# Side-chain swaps in a minibinder against a polymerase nucleotidyl transferase domain-containing protein

Target sequence: METTDRIYSARAAYAALLESSLKRVVTVLSGLEGIKRISLVGSYARGRADLFTDLDILVVMDTDLSFIDRLRMLYPLLALPVDLDLLCYTPGELERMQDRPFIKHLRREEVVLYETSTS

Starting binder: MRRENAEKLLDILKDIMEESEEVSIELLIFAKEIVKRAYRAVARGEEISEEAIKEVVEEFLEEFRRERR

All structures, and every gain, loss or lack of change in binding, are computational estimates rather than measurements.

## Trial 1: E7D + L10E + R40Q

In the binder's first helix, E7 forms a salt bridge with target R72 and L10 lies against it. R40, in the second helix, pairs with target D54 and D83. The change seems to hurt predicted binding badly.

Binder D7 and E10 both pair with target R72, but D7 lacks the earlier hydrogen bond to its backbone, and Q40 only grazes target D83. The added charge pair apparently cannot offset losing a hydrophobic leucine and the arginine's salt bridges.

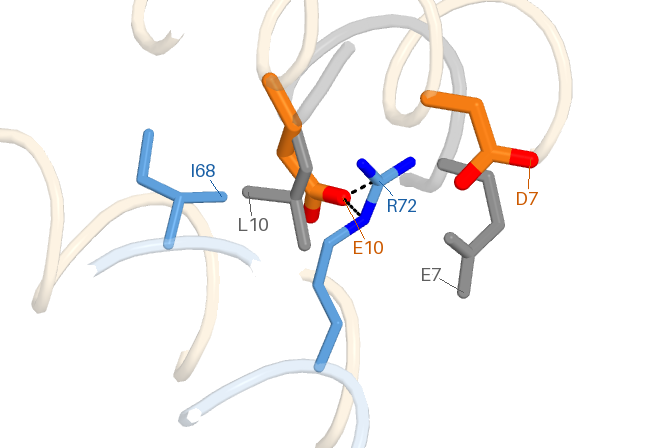
L10E and E7D near target I68 and R72, with old side chains gray, new ones orange and target residues blue. Each close-up shows one of several predicted models, with close polar atoms joined by dashes; the text goes by what most predictions agree on, which may be fewer bonds.

## Trial 2: E22H + I29Y + R40K

Binder loop residue E22 has no lasting target contact, second-helix I29 rests on target F102, and R40 bridges target D54 and D83. The modelled binder is likely neither tighter nor looser than the running best, still the starting design.

Binder Y29 stays on target F102, H22 remains free, and K40 retains only the D83 bridge. One positive charge may substitute adequately for another here.

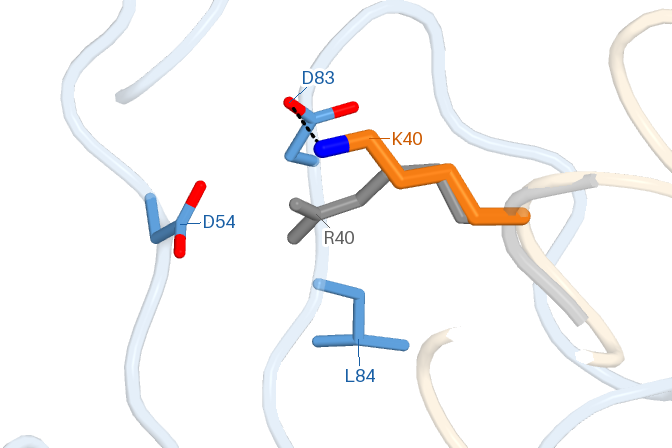
R40K beside target D54, D83 and L84.

## Trial 3: L10F + I29F + R44S

Binder L10 touches target R72, I29 touches target F102, and second-helix R44 pairs with target D83. In the prediction, these swaps probably impair binding.

The phenylalanines reach no new partners, while binder S44 loses its hold on the target. Forfeiting a salt bridge for unproductive bulk could explain the decline.

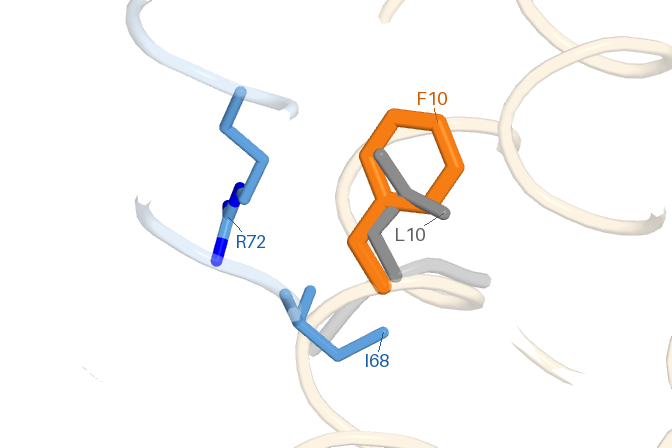
L10F beside target I68 and R72.

## Trial 4: E26D + L28A + R40M

Along the binder's second helix, E26 pairs with target R100, L28 leans on target F67, and R40 engages target D54 and D83. As a result of these swaps, much predicted affinity is lost.

The shorter binder D26 no longer reaches target R100, and uncharged M40 merely brushes target D83. Binder A28 still meets target F67, but offers less hydrophobic surface. Each could contribute.

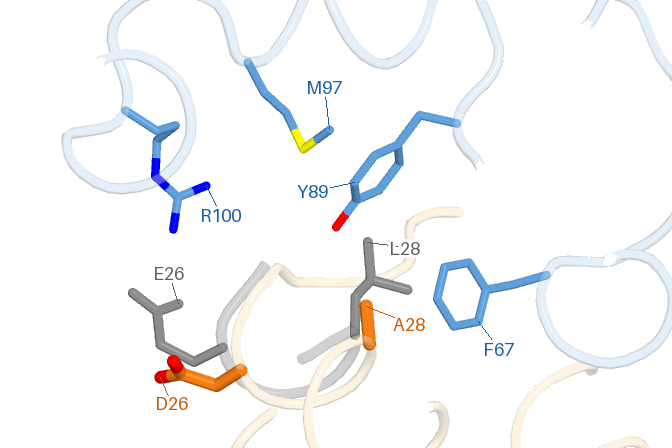
L28A and E26D with target F67, Y89, M97 and R100.

## Trial 5: I25P + I29Y + K32M

Binder I25, early in the second helix, touches target M97, F102 and I103, and I29 touches target F102. Binder K32 lies among target F67, L71, L86 and L87 while pairing with D85. Computed against the running best, the outcome is positive for binding, and all three swaps are carried forward.

Binder P25 keeps the old contacts and adds target R100. Y29 now hydrogen-bonds to target R46 and D85 and extends onto L87, while M32 nestles against target F67, L71, D85 and L87. Plausibly, methionine suits these largely hydrophobic surroundings while tyrosine takes over as the aspartate's polar partner. Tyrosine made no such bonds in trial 2, so the benefit may depend on the combination.

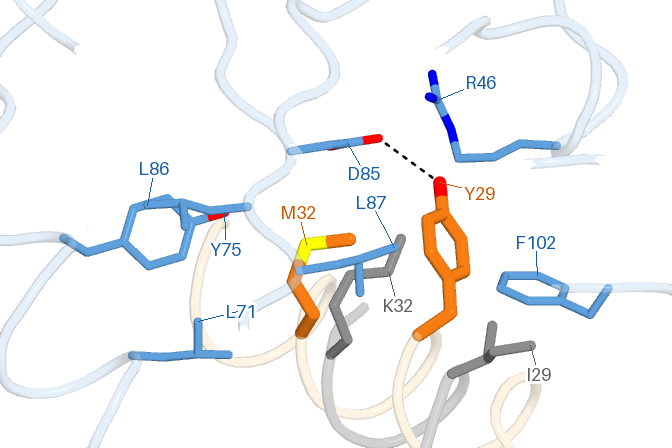
K32M and I29Y among target R46, L71, D85, L87 and F102.

## Trial 6: E33K + V35A + R40K

In the binder's second helix, E33 sits near the like-charged target D85, V35 touches target L71 and Y75, and R40 now pairs only with target D83. Predicted binding holds, and the running best is unchanged.

Binder K33 forms salt bridges with target D54 and D85, and K40 preserves the one with D83, but A35 loses target Y75. Better charge matching and poorer packing may cancel.

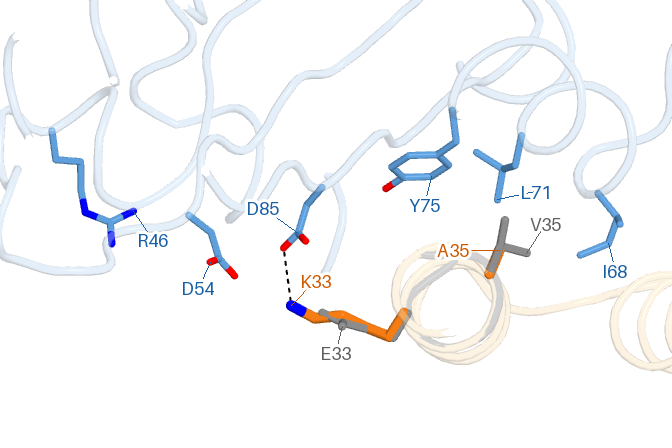
E33K and V35A near target D54, L71, Y75 and D85.

## Trial 7: S20L + E22H + Y39F

In the binder's loop, S20 makes no persistent target contact, while E22 now pairs with target R96. Second-helix Y39 lies across target R72, Y75 and P76. The change seems to do severe harm to predicted binding.

The variant cannot be placed reliably on the target, so contacts offer no explanation. An altered loop might misalign the helices it connects.

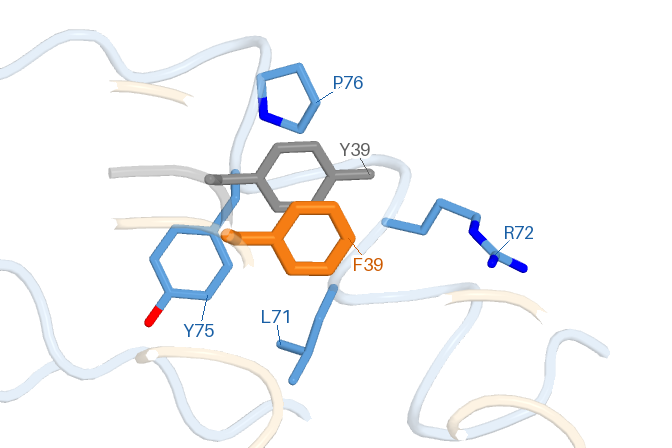
Y39F with target L71, R72, Y75 and P76, the variant laid onto the earlier design's pose.

## Trial 8: E7D + P25V + M32K

Binder E7 bonds to the side chain and backbone of target R72. P25 touches target M97, R100, F102 and I103, and M32 touches target F67, L71, D85 and L87. These swaps likely leave modelled binding about as tight as in the running best, which stands.

Binder D7 scarcely reaches target R72, whereas V25 keeps the proline's partners. K32 regains its salt bridge to target D85 as binder Y29 loses its hydrogen bond there. The aspartate appears to accept either partner, and neither proline nor methionine looks indispensable.

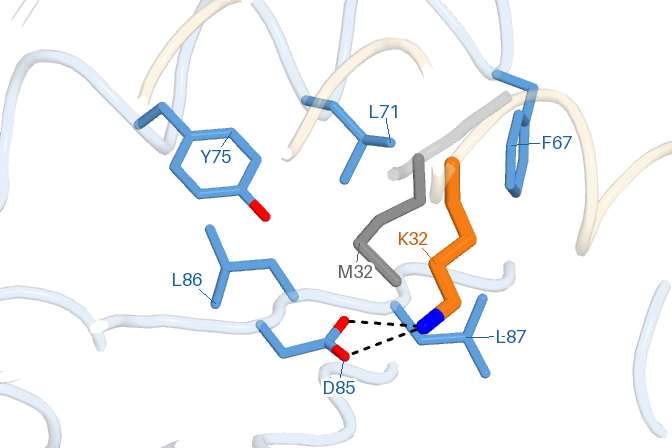
M32K among target F67, L71, D85 and L87.

## Trial 9: D11Q + V35I + R40G

Binder D11, in the first helix, pairs with target R72, V35 touches target L71 and Y75, and R40 pairs with target D83. This set probably impairs predicted binding severely.

Binder I35 additionally reaches target I68, but Q11 and G40 surrender their salt bridges. Those losses, perhaps compounded by glycine destabilizing the helix, seem to outweigh the extra packing.

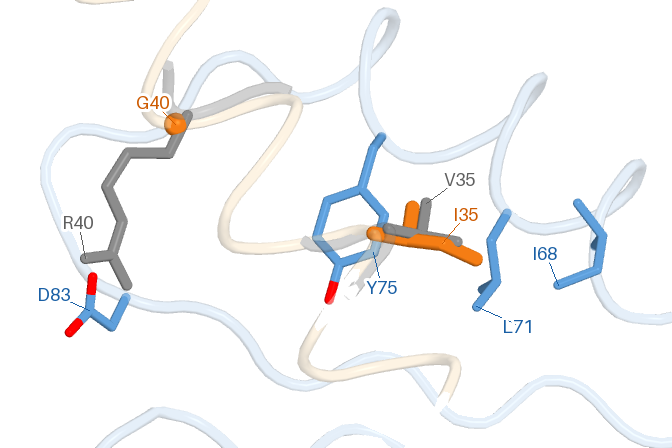
V35I and R40G with target I68, L71, Y75 and D83.

## Trial 10: E22R + Y29R + R40Q

Binder E22 and R40 pair with target R96 and D83, respectively. Binder Y29 hydrogen-bonds to target R46 and D85 and touches L87 and F102. With these swaps, computed affinity is lost.

Binder R29 bridges to target D85 but abandons R46, a like charge. R22 finds no partner, and Q40 offers target D83 only a hydrogen bond. Poorer charge matching is a reasonable explanation.

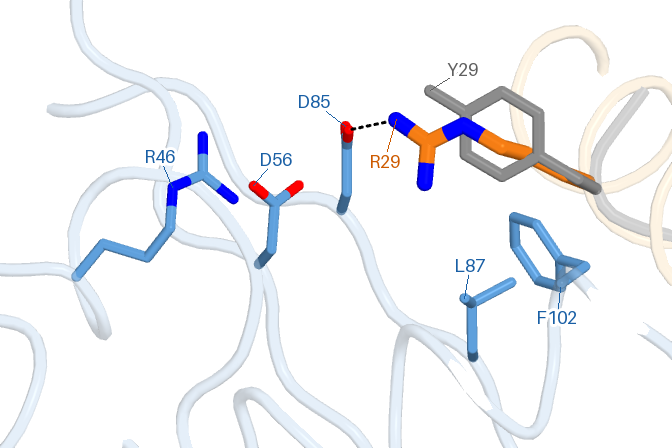
Y29R among target R46, D85, L87 and F102.

## Trial 11: M17L + Y39F + R40K

Binder M17, in the first helix, touches target F67 and I68. Y39 covers target R72, Y75 and P76, and R40 pairs with target D83. Computed against the running best, binding comes out ahead, and these three swaps join those from trial 5.

Binder L17 touches only target I68, which binder L10 now also reaches. F39 and K40 keep their predecessors' partners, so the tyrosine hydroxyl appears dispensable. Closer hydrophobic packing around target I68 may help, though the contacts do not clearly explain the gain or single out a swap.

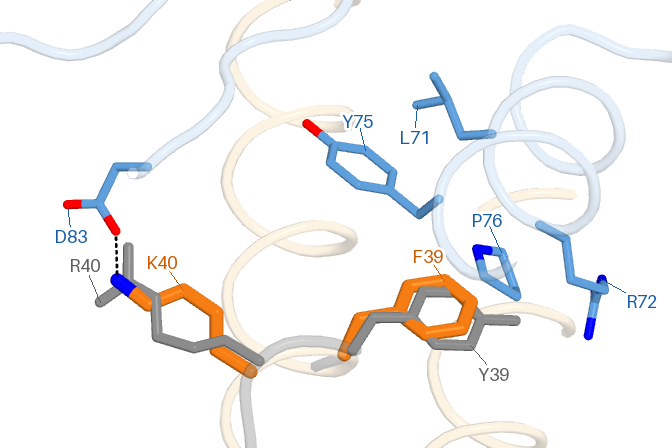
Y39F and R40K with target R72, Y75, P76 and D83.

## Trial 12: R2S + S20L + E22H

Binder R2, in the first helix, and loop residues S20 and E22 have no stable target contacts in the running best. Predicted binding worsens sharply.

No dependable pose emerges. Trial 7 also contained S20L and E22H, and since E22H was tolerated in trial 2, suspicion falls on S20L. Serine may support a turn that leucine cannot, although this swap is never tested alone.

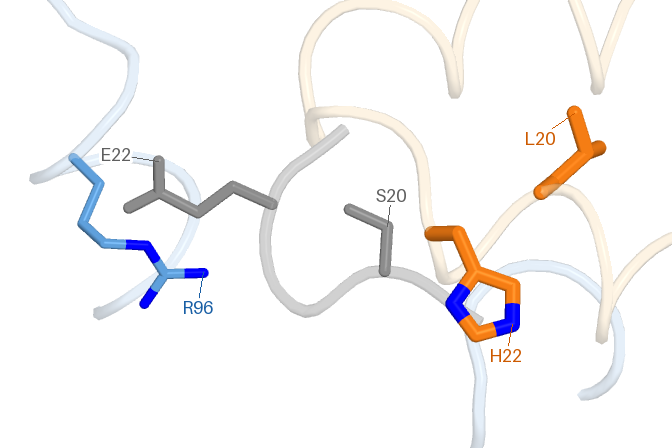
E22H and S20L with target R96, the variant laid onto the earlier design's pose.

## Trial 13: E33K + A38G + K54E

Binder E33 and A38 in the second helix, and K54 in the third, all lack steady contact with the target. The change seems to weaken predicted binding.

Binder K33 gains a salt bridge to target D85, while G38 and E54 stay off the interface, so contacts do not account for the loss. The cost may lie within the binder, as glycine tends to loosen helices.

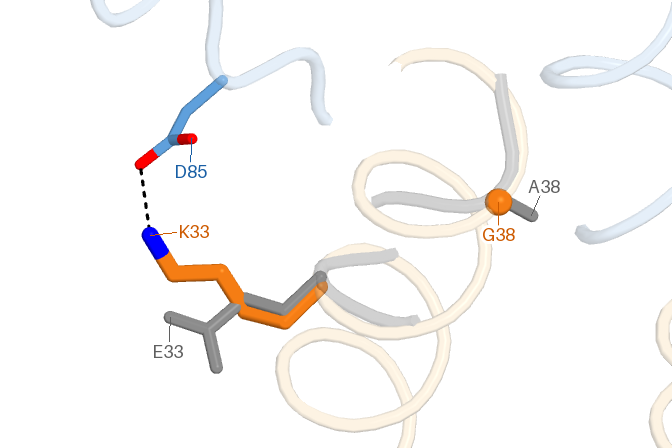
E33K and A38G with target D85.

## Trial 14: A6L + E22H + I53V

Binder A6 in the first helix, E22 in the loop and I53 in the third helix make no sustained target contact. The variant is likely no tighter or looser in the model, so the running best remains.

Binder H22 touches and hydrogen-bonds to target R96, while L6 and V53 remain uninvolved. This peripheral contact appears to add little, and the renewed tolerance of histidine further implicates S20L in trials 7 and 12.

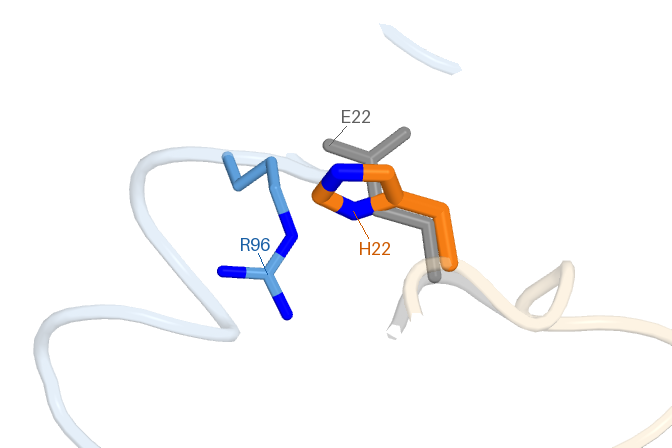
E22H beside target R96.

## Trial 15: L10F + L13T + E22Y

In the binder's first helix, L10 touches target I68 and R72, and L13 also touches I68. Binder E22 is unpaired. These swaps probably impair computed binding by a wide margin.

Binder F10 loses target I68, which the smaller, more polar T13 still meets, and Y22 hydrogen-bonds to target R100. Poorer hydrophobic cover of target I68 may be responsible. Phenylalanine at binder position 10 also accompanied the decline in trial 3.

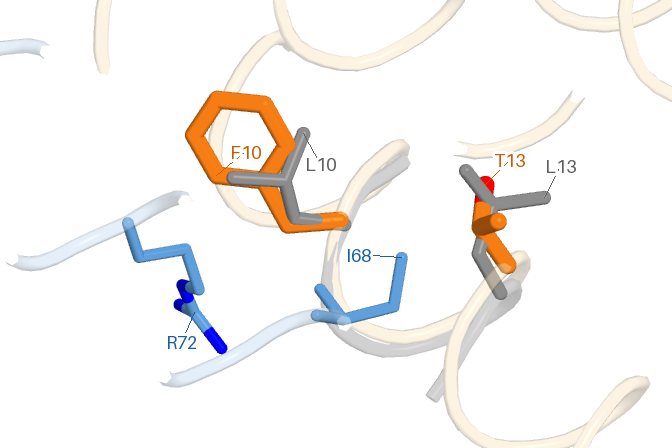
L10F and L13T beside target I68 and R72.

## Trial 16: L13E + L17F + F39M

Binder L13 and L17 both rest on target I68, and F39 spans target R72, Y75 and P76. As a result of these swaps, predicted affinity falls steeply.

The pose is too uncertain to assign contacts. A charge and a bulky ring beside target I68 could disrupt packing, as could losing the flat ring at binder position 39.

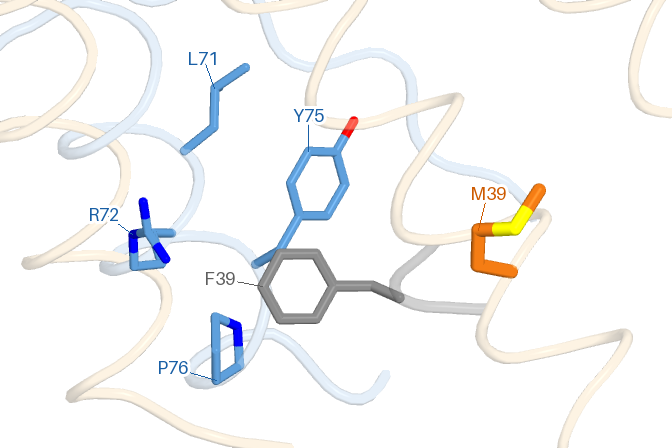
F39M with target L71, R72, Y75 and P76, the variant laid onto the earlier design's pose.

## What the predictions favor

The best design comes from trial 11 and carries M17L + I25P + I29Y + K32M + Y39F + R40K. It has a confidently modelled interface and is predicted to bind better than the start.

Final binder: MRRENAEKLLDILKDILEESEEVSPELLYFAMEIVKRAFKAVARGEEISEEAIKEVVEEFLEEFRRERR

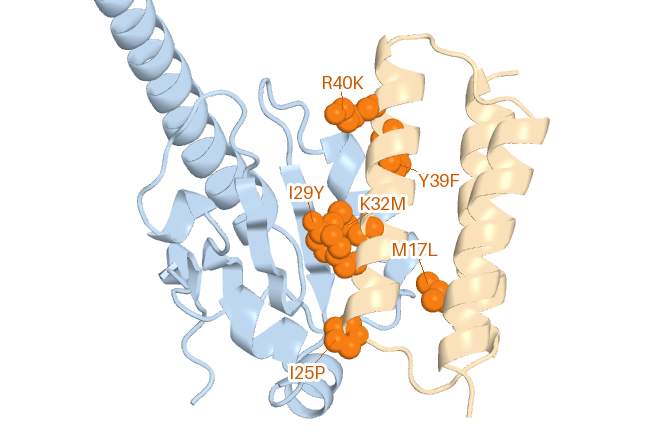
The final complex, with the target pale blue, the binder pale orange and side chains that differ from the start as orange spheres.

Because swaps always come in groups, preferences at individual positions are inferences. The predictions favor a hydrophobic center: leucines at binder positions 10, 13 and 17 around target I68, L28 against target F67 and Y89, M32 and V35 against target L71, and an aromatic ring at 39 over target Y75 and P76. Near target F102, they favor a compact nonpolar residue at binder position 25 and a tyrosine at 29 that also reaches target D85.

Around this center they favor complementary charges. Binder E7 and D11 face target R72, E26 faces target R100, K14 faces target D69, and K36 faces target D54 and D85. Binder position 40 appears to need lysine or arginine for target D83, since every variant with a neutral residue there fares worse.

The changes to avoid, on these predictions, are polar or aromatic replacements for the leucines around target I68, glycine within the second helix, and leucine at binder loop position 20. An added salt bridge or hydrogen bond seems a poor trade for lost packing or a less stable binder fold.